Mutating a nanobody against a RelE/ParE family toxin

The target is a type II toxin-antitoxin system RelE/ParE family toxin from Planctomycetia, or possibly one domain of it.

Target sequence: MFEYEWLEPILDKLTRIYVSLDVPSRDRMAGAVEGFNARLASEPLDVGESRVGGYRVAFVSVLMITFHVNLTTRRVRVTDVIRFGR

Starting nanobody, numbered sequentially along the chain: QVQLVESGGGLVQAGGSLRLSCAASGAISSILVMTWFRQAPGKEREFVAAVNILVGKTTYLPSVKGRFTISRDNAKNTVYLQMSSLKPEDTAVYYCGGSTGRDARDEEDYDYWGQGTQVTVSS

Co-folded model of the target and the binder:
Amino acid sequence: MFEYEWLEPILDKLTRIYVSLDVPSRDRMAGAVEGFNARLASEPLDVGESRVGGYRVAFVSVLMITFHVNLTTRRVRVTDVIRFGR
Amino acid sequence: QVQLVESGGGLVQAGGSLRLSCAASGAISSILVMTWFRQAPGKEREFVAAVNILVGKTTYLPSVKGRFTISRDNAKNTVYLQMSSLKPEDTAVYYCGGSTGRDARDEEDYDYWGQGTQVTVSS
């Protein structure tokens, strides 16, 4: 329904966070990210909280994820990710 | 210490479909990319498709794009290759590979390989 994309620098950041985690935490984060991506594809406006300019912020596992929803093109772009919490 | 096991190969008529499976076991949390390569008799291994485990980003050999779909089932640690509109030139041994690097593009970038499964497409 929507196409989603993680921009390459952001995928690099996600990868660095992932490899810093122990095995059980990696499994939990990977599962949470999979669920998040599925929601971006189906109902991105129900994910997280809105910000200005079509941007939204969601908390997923230990991550804070910023993404942009373009309703005209039906595209979602993940534009930032940081480790949030411990 | 990762093991990859392919299955689902066989003989199929041109225009037909097959689904290949690659089950991963062992220390699989280090795998960032899963791939399918193929090798026809007398040829080098050829990249077919890859999927990034973290975000599901896929890439395809141009000649199979639109006909083949790579996907994964996280709960089963299994990657699939759904092949449709098969042609005789798709005949090859198909190999599943896994890489610990994010930018795995060439055969040399993959750390683990399965034993292969034969796909034969008759005209």
């Amino acid at each position: 329904m929507f196409e989603y994309e993680w921009l390459e620098p952001i995928l690099d950041k996600l990868t660095r966070i992932y490899v810093s985690l122990d095995v059980p935490s990696r499994d939990r984060m990977a599962g949470a990210v999979e669920g998040f991506n599925a929601r971006l594809a189906s109902e991105p406006l129900d994910v997280g909280e809105s910000r200005v300019g079509g941007y939204r912020v969601a908390f997923v596992s230990v991550l804070m994820i910023t993404f942009h929803v373009n309703l005209t093109t039906r595209r979602v772009r993940v534009t930032d990710v940081i480790r949030f919490g411990r | 210490q990762v093991q990859l096991v392919e299955s689902g190969g066989g003989l199929v008529q041109a225009g037909g479909s097959l689904r290949l499976s690659c089950a991963a076991s062992g220390a699989i949390s280090s795998i960032l990319v899963m791939t399918w390569f193929r090798q026809a008799p007398g040829k080098e291994r050829e990249f077919v498709a890859a999927v990034n485990i973290l975000v599901g980003k896929t890439t395809y050999l141009p000649s199979v794009k639109g006909r083949f779909t790579i996907s994964r089932d996280n709960a089963k640690n299994t990657v699939y290759l759904q092949m449709s509109s098969l042609k005789p030139e798709d005949t090859a041994v198909y190999y599943c590979g896994g890489s610990t690097g994010r930018d795995a593009r060439d055969e040399e970038d993959y750390d683990y390989w399965g034993q292969g499964t034969q796909v034969t497409v008759s005209s």

Every structure and outcome here reflects how a prediction model sees the interface, and none comes from a laboratory measurement.

Trial 1. How does the starting nanobody respond to S29K/L54I, in CDR1 and CDR2? Result: The pair is predicted to impair binding severely, and the starting design remains the incumbent. There, Ser29 makes a backbone hydrogen bond to the target's Tyr18, while Leu54 rests against the target's helical Leu14 and Tyr18. The variant cannot be placed reliably. Isoleucine branches closer to the backbone than leucine and may fit this surface badly, but the long, charged lysine could also be responsible.

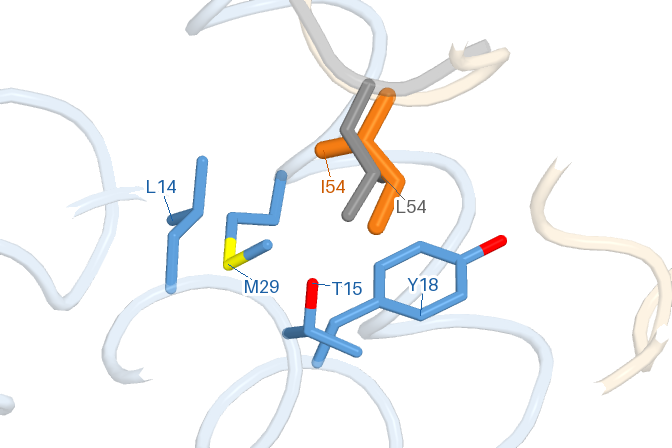
L54I near target Leu14, Thr15, Tyr18 and Met29, with the old side chain gray, the new one orange and the target's residues blue. The close-ups each come from a single predicted structure, whose polar contacts are dashed; only those that persist from model to model count as bonds in the text.

Trial 2. What does S30K/L54G do in the same two loops? Result: It gives a much poorer predicted binder, with no dependable docking position. The binder's Ser30 only grazes the target's Arg26, and a lysine there could bring two positive charges together. Glycine removes the whole side chain that covered the target's Leu14 and Tyr18. Either cost is plausible.

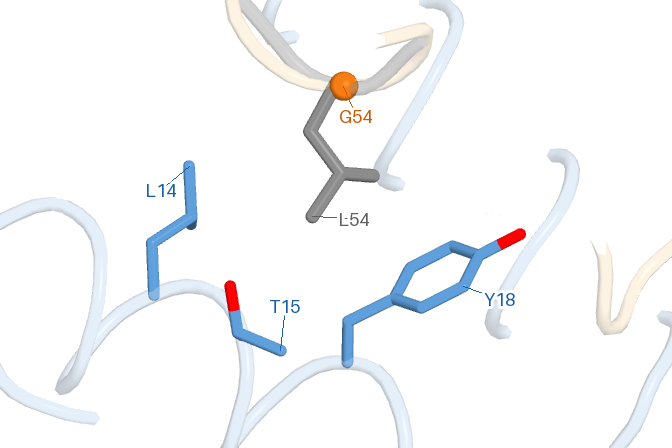
L54G laid onto the earlier design's pose, with target Leu14, Thr15 and Tyr18.

Trial 3. What happens with S29Y/R102Y, which puts tyrosines in CDR1 and CDR3? Result: Predicted binding is impaired, and the complex becomes uncertain. In the incumbent, Arg102 forms salt bridges with the target's Glu8 and Asp12 and lies against its Leu11 and Thr15. Tyrosine offers nonpolar surface but no positive charge, which may explain the loss, although the bulky ring at position 29 could contribute.

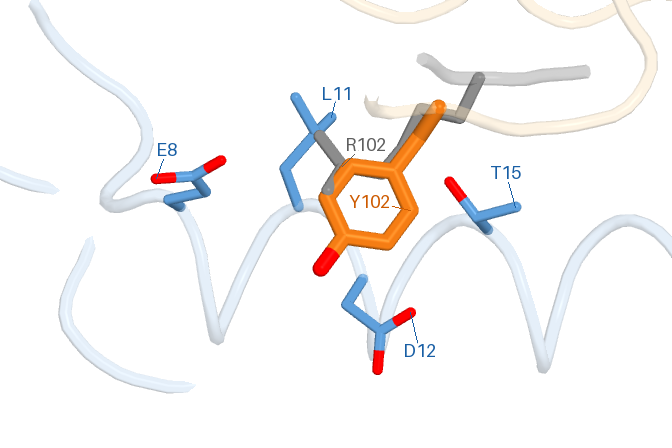
R102Y with target Glu8, Leu11, Asp12 and Thr15.

Trial 4. How does I28T/G101T, with threonines in CDR1 and CDR3, fare? Result: This variant is a better predicted binder and becomes the incumbent. Neither position touches the target consistently, before or after, and the binder's Arg102 even loses its contact with the target's Thr15. The contacts do not explain the gain. An effect on loop shape is possible, but neither threonine can be singled out.

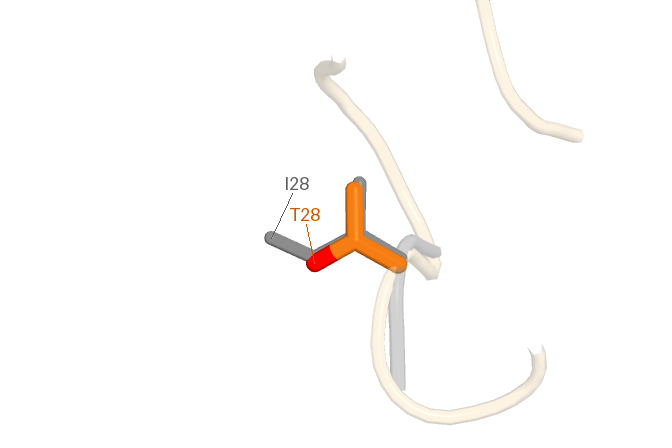
I28T, with no target residue close enough to be drawn.

Trial 5. What follows from T100R/E107P, both in CDR3? Result: The mutations are predicted to impair binding greatly and are dropped. Neither Thr100 nor Glu107 has a lasting contact with the target, yet the variant has no reliable binding mode. Lost contacts at these positions cannot account for that. A large new side chain or a rigid proline may disturb the loop that presents Arg102.

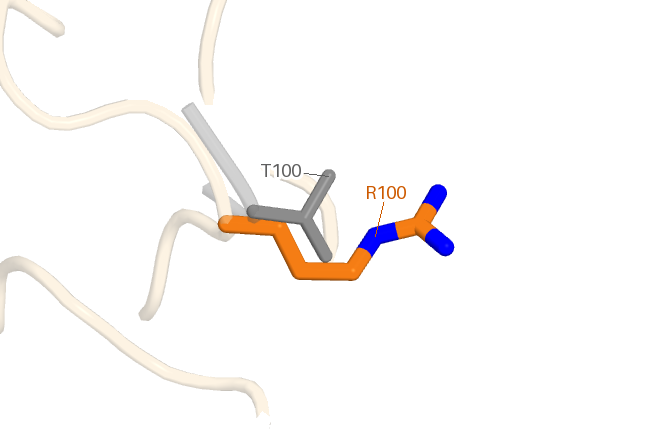
T100R, with no target residue near enough to show.

Trial 6. How does S30D/L54T, in CDR1 and CDR2, compare with the incumbent? Result: It is a far poorer predicted binder. Aspartate might in principle complement the target's Arg26, which Ser30 just brushes, but no trustworthy complex emerges. Threonine is shorter and more polar than the leucine that meets the target's Leu14 and Tyr18. The setbacks with isoleucine, glycine and threonine suggest that position 54 needs leucine's shape, though each came with a second mutation.

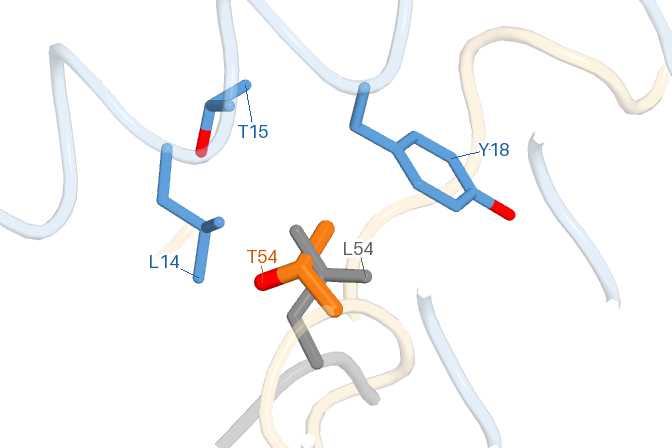
L54T beside target Leu14, Thr15 and Tyr18.

Trial 7. What is the effect of S29Q/N52E, in CDR1 and CDR2? Result: Together they are predicted to improve binding, and both enter the incumbent. Gln29 keeps the backbone hydrogen bonds that Ser29 was making to the target's Tyr18 and Arg26. It also reaches the target's helical Val23, Arg26 and Asp27 and hydrogen bonds to Asp27, as suits a longer side chain with a polar tip. Asn52 only skimmed the target's Leu11, whereas Glu52 sits near the like charge of the target's Glu8. Glutamine looks the more helpful mutation, but this trial cannot separate the two.

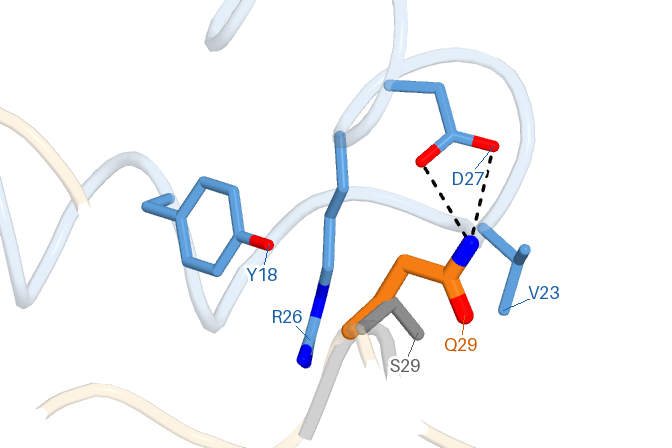
S29Q with target Tyr18, Val23, Arg26 and Asp27.

Trial 8. What does Q29S/R102Y, in CDR1 and CDR3, do to this design? Result: Predicted binding is sharply impaired, and the pose becomes unreliable. Serine gives up the reach that brought Gln29 to the target's Val23 and Asp27, while tyrosine cannot replace the salt bridges from Arg102 to the target's Glu8 and Asp12. Earlier designs docked with Ser29, so suspicion falls more on the missing arginine.

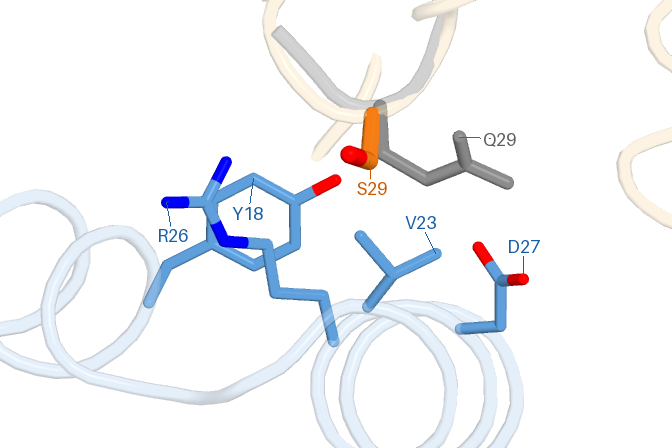
Q29S with target Tyr18, Val23, Arg26 and Asp27.

Trial 9. How does K57H, a single mutation in CDR2, turn out? Result: The variant is a much poorer predicted binder, so Lys57 stays. Lysine forms a salt bridge with Glu8, in a loop of the target. Histidine instead lies against the target's strand residues Glu5 and Trp6 and hydrogen bonds to the backbone of Trp6. In this design, those contacts apparently do not repay the lost charge pair, perhaps because the binder's Glu52 is also near Glu8.

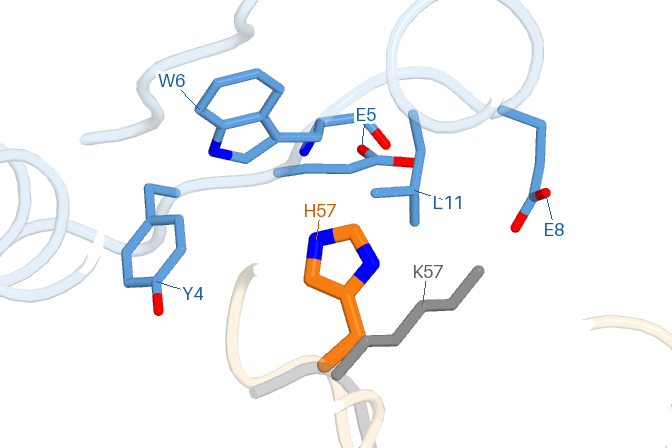
K57H with target Tyr4, Glu5, Trp6, Glu8 and Leu11.

Trial 10. What comes of L32N/R102H, in CDR1 and CDR3? Result: The pair is predicted to impair binding heavily, leaving no convincing complex. The incumbent's Leu32 covers the target's Thr15 and Tyr18, a job for which polar asparagine is ill suited. Histidine is shorter than Arg102 and mostly uncharged, so it is unlikely to bridge the target's Glu8 and Asp12. Both losses may matter.

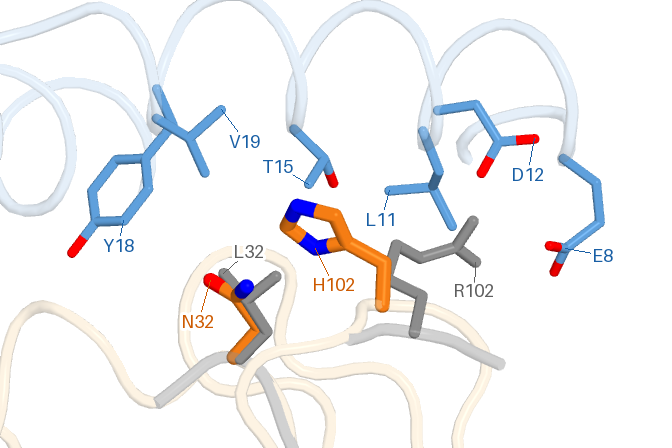
R102H and L32N laid onto the earlier design's pose, with target Glu8, Leu11, Asp12, Thr15, Tyr18 and Val19.

Trial 11. Where does S30Q/R102Q, with glutamines in CDR1 and CDR3, leave the design? Result: It becomes a far poorer predicted binder whose position on the target is unresolved. Ser30 had only a marginal contact with the target's Arg26 to lose, whereas Arg102 had two salt bridges. Glutamine can hydrogen bond but carries no charge. Tyrosine, histidine and glutamine all point to a need for positive charge at position 102, although none was tried alone.

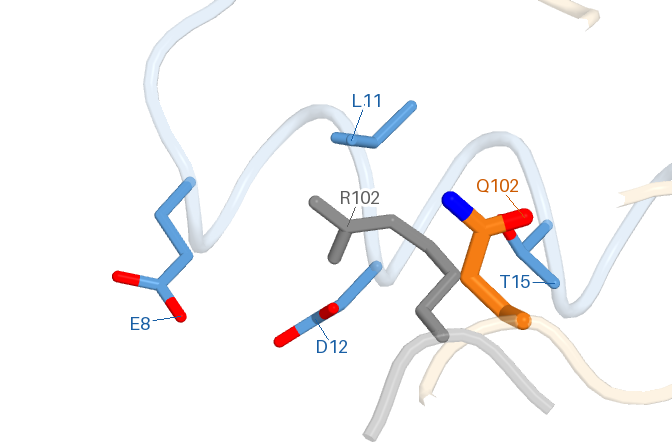
R102Q with target Glu8, Leu11, Asp12 and Thr15.

Trial 12. What does V55W do in CDR2? Result: Tryptophan is predicted to impair binding drastically. The binder's Val55 makes a backbone hydrogen bond to the target's Tyr4 and nestles between Trp6 on the strand and Leu11 on the helix. The variant no longer docks reliably. Both side chains are hydrophobic, so the likely problem is that tryptophan is too large for this space.

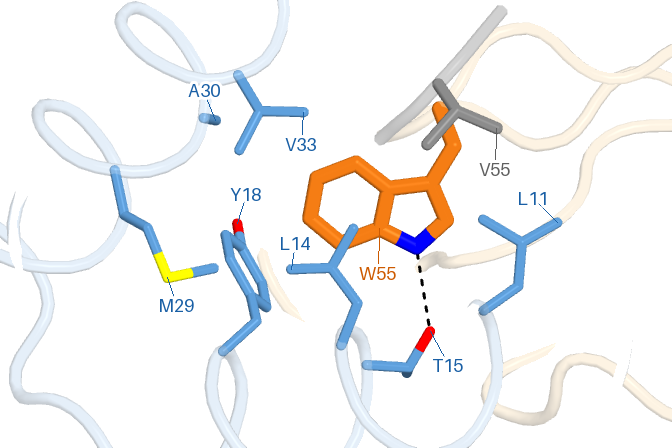
V55W among target Leu11, Leu14, Thr15, Tyr18, Met29, Ala30 and Val33.

Trial 13. How does the design take D103P, in CDR3? Result: Proline is predicted to improve binding and joins the incumbent. Neither Asp103 nor Pro103 holds a consistent contact with the target, but the binder's Glu52 now settles against the target's Leu11. Proline may steady the loop next to Arg102. It also removes a negative charge that, in the starting design, lay close to the target's Glu8. Both explanations are inferences.

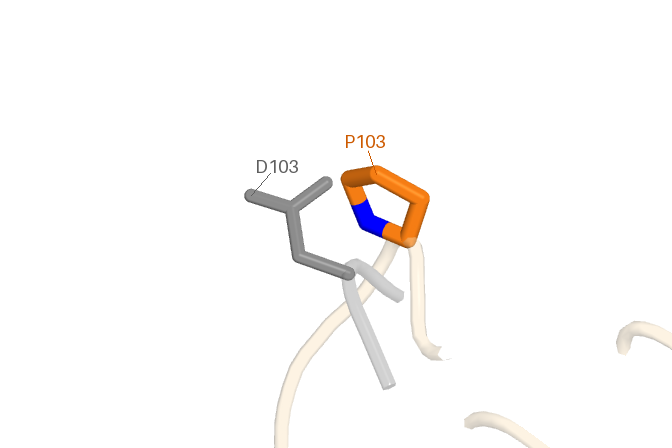
D103P, with no target residue within drawing range.

Trial 14. What happens with I53M/K57H, both in CDR2? Result: This is a better predicted binder, and it takes over as the incumbent. His57 trades the lysine's salt bridge with the target's Glu8 for contacts with Tyr4 and Glu5 and a hydrogen bond to the Trp6 backbone. Position 53 has no regular target contact as either residue, but neighboring Leu54 gains one with the target's Thr15. K57H alone did badly in trial 9, so its effect seems to depend on context. Met53, the since acquired Pro103, or both may make the difference.

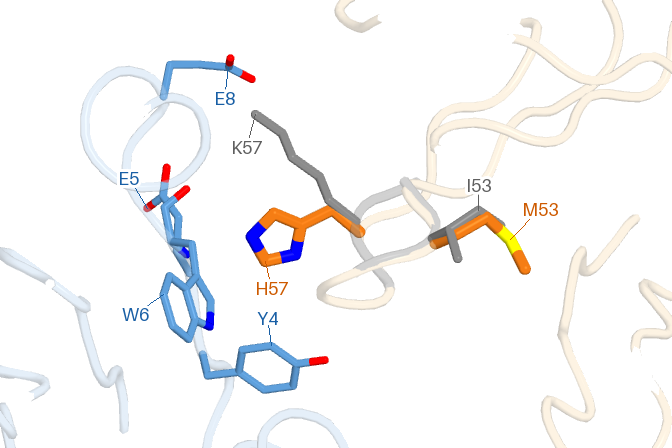
K57H and I53M, with target Tyr4, Glu5, Trp6 and Glu8.

Trial 15. What is the outcome of V55A/G56D, at adjacent CDR2 positions? Result: Predicted binding is strongly impaired, and neither mutation is kept. Ala55 retains valine's contacts with the target's Tyr4, Trp6 and Leu11, and Asp56, like glycine, only grazes Tyr4. The losses appear elsewhere: Gln29 drops its backbone hydrogen bond to the target's Arg26, Leu54 leaves Thr15, and His57 leaves Tyr4. A smaller side chain at 55, or the loss of glycine's flexibility at 56, may shift how the nanobody sits.

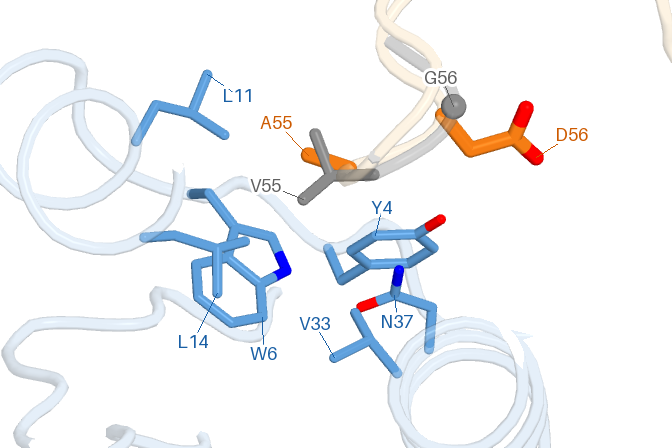
V55A and G56D, with target Tyr4, Trp6, Leu11, Leu14, Val33 and Asn37.

Trial 16. What does E52N, which restores the starting residue in CDR2, do? Result: The reversion yields a much poorer predicted binder with no reliable pose, so Glu52 stays. In the incumbent, glutamate lies against the target's Leu11, which the shorter asparagine scarcely reached in earlier designs. Those designs did dock with Asn52, so the reliance on glutamate may have arisen with the other mutations. Its value here also cautions against crediting Gln29 alone for trial 7.

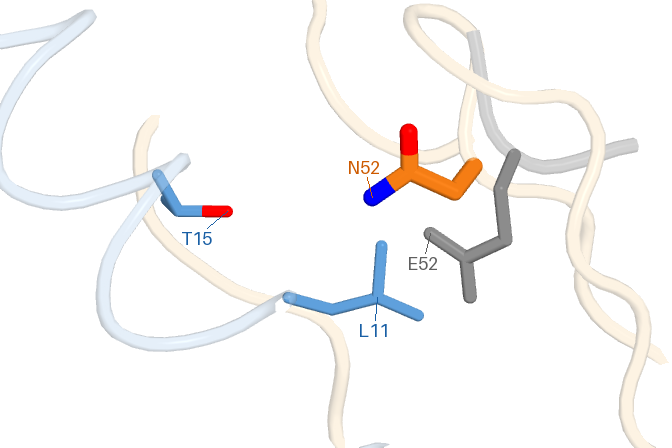
E52N with target Leu11 and Thr15.

The best design overall is the one from trial 14, carrying I28T/S29Q/N52E/I53M/K57H/G101T/D103P. It is a far better predicted binder than the start, and its interface is modelled with confidence.

Final sequence: QVQLVESGGGLVQAGGSLRLSCAASGATQSILVMTWFRQAPGKEREFVAAVEMLVGHTTYLPSVKGRFTISRDNAKNTVYLQMSSLKPEDTAVYYCGGSTTRPARDEEDYDYWGQGTQVTVSS

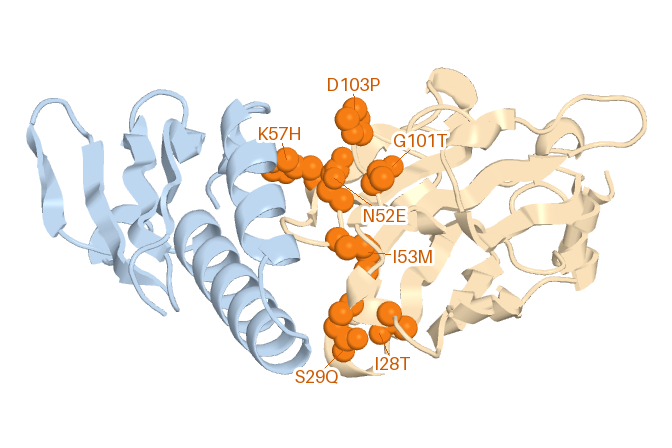
The whole final complex, with the target pale blue, the binder pale orange and the side chains that differ from the start as orange spheres.

Against this target, the predictions favor a closely fitted hydrophobic center. The binder's Leu54 covers the target's Leu14, Thr15 and Tyr18, and Leu32 also meets Tyr18. Val55 supplies a compact side chain between the target's Trp6 and Leu11, plus a backbone hydrogen bond to Tyr4.

Around that center, they favor a long, positive Arg102 for the target's Glu8 and Asp12, a neutral, polar Gln29 reaching Val23 and Asp27, and Glu52 against Leu11. Framework Asn74 hydrogen bonds to the target's Glu34, though it was never varied. His57 suits the target's strand in the design that also has Met53 and Pro103, while lysine is preferred without them.

The predictions argue against great bulk at position 55 and against reverting Glu52 in the final design. From paired mutations, and so less certainly, they also discourage replacing Leu32, Leu54 or Arg102, or changing Val55 and Gly56 together. Loop positions that make no contact still need care, since mutations there move predicted binding in both directions.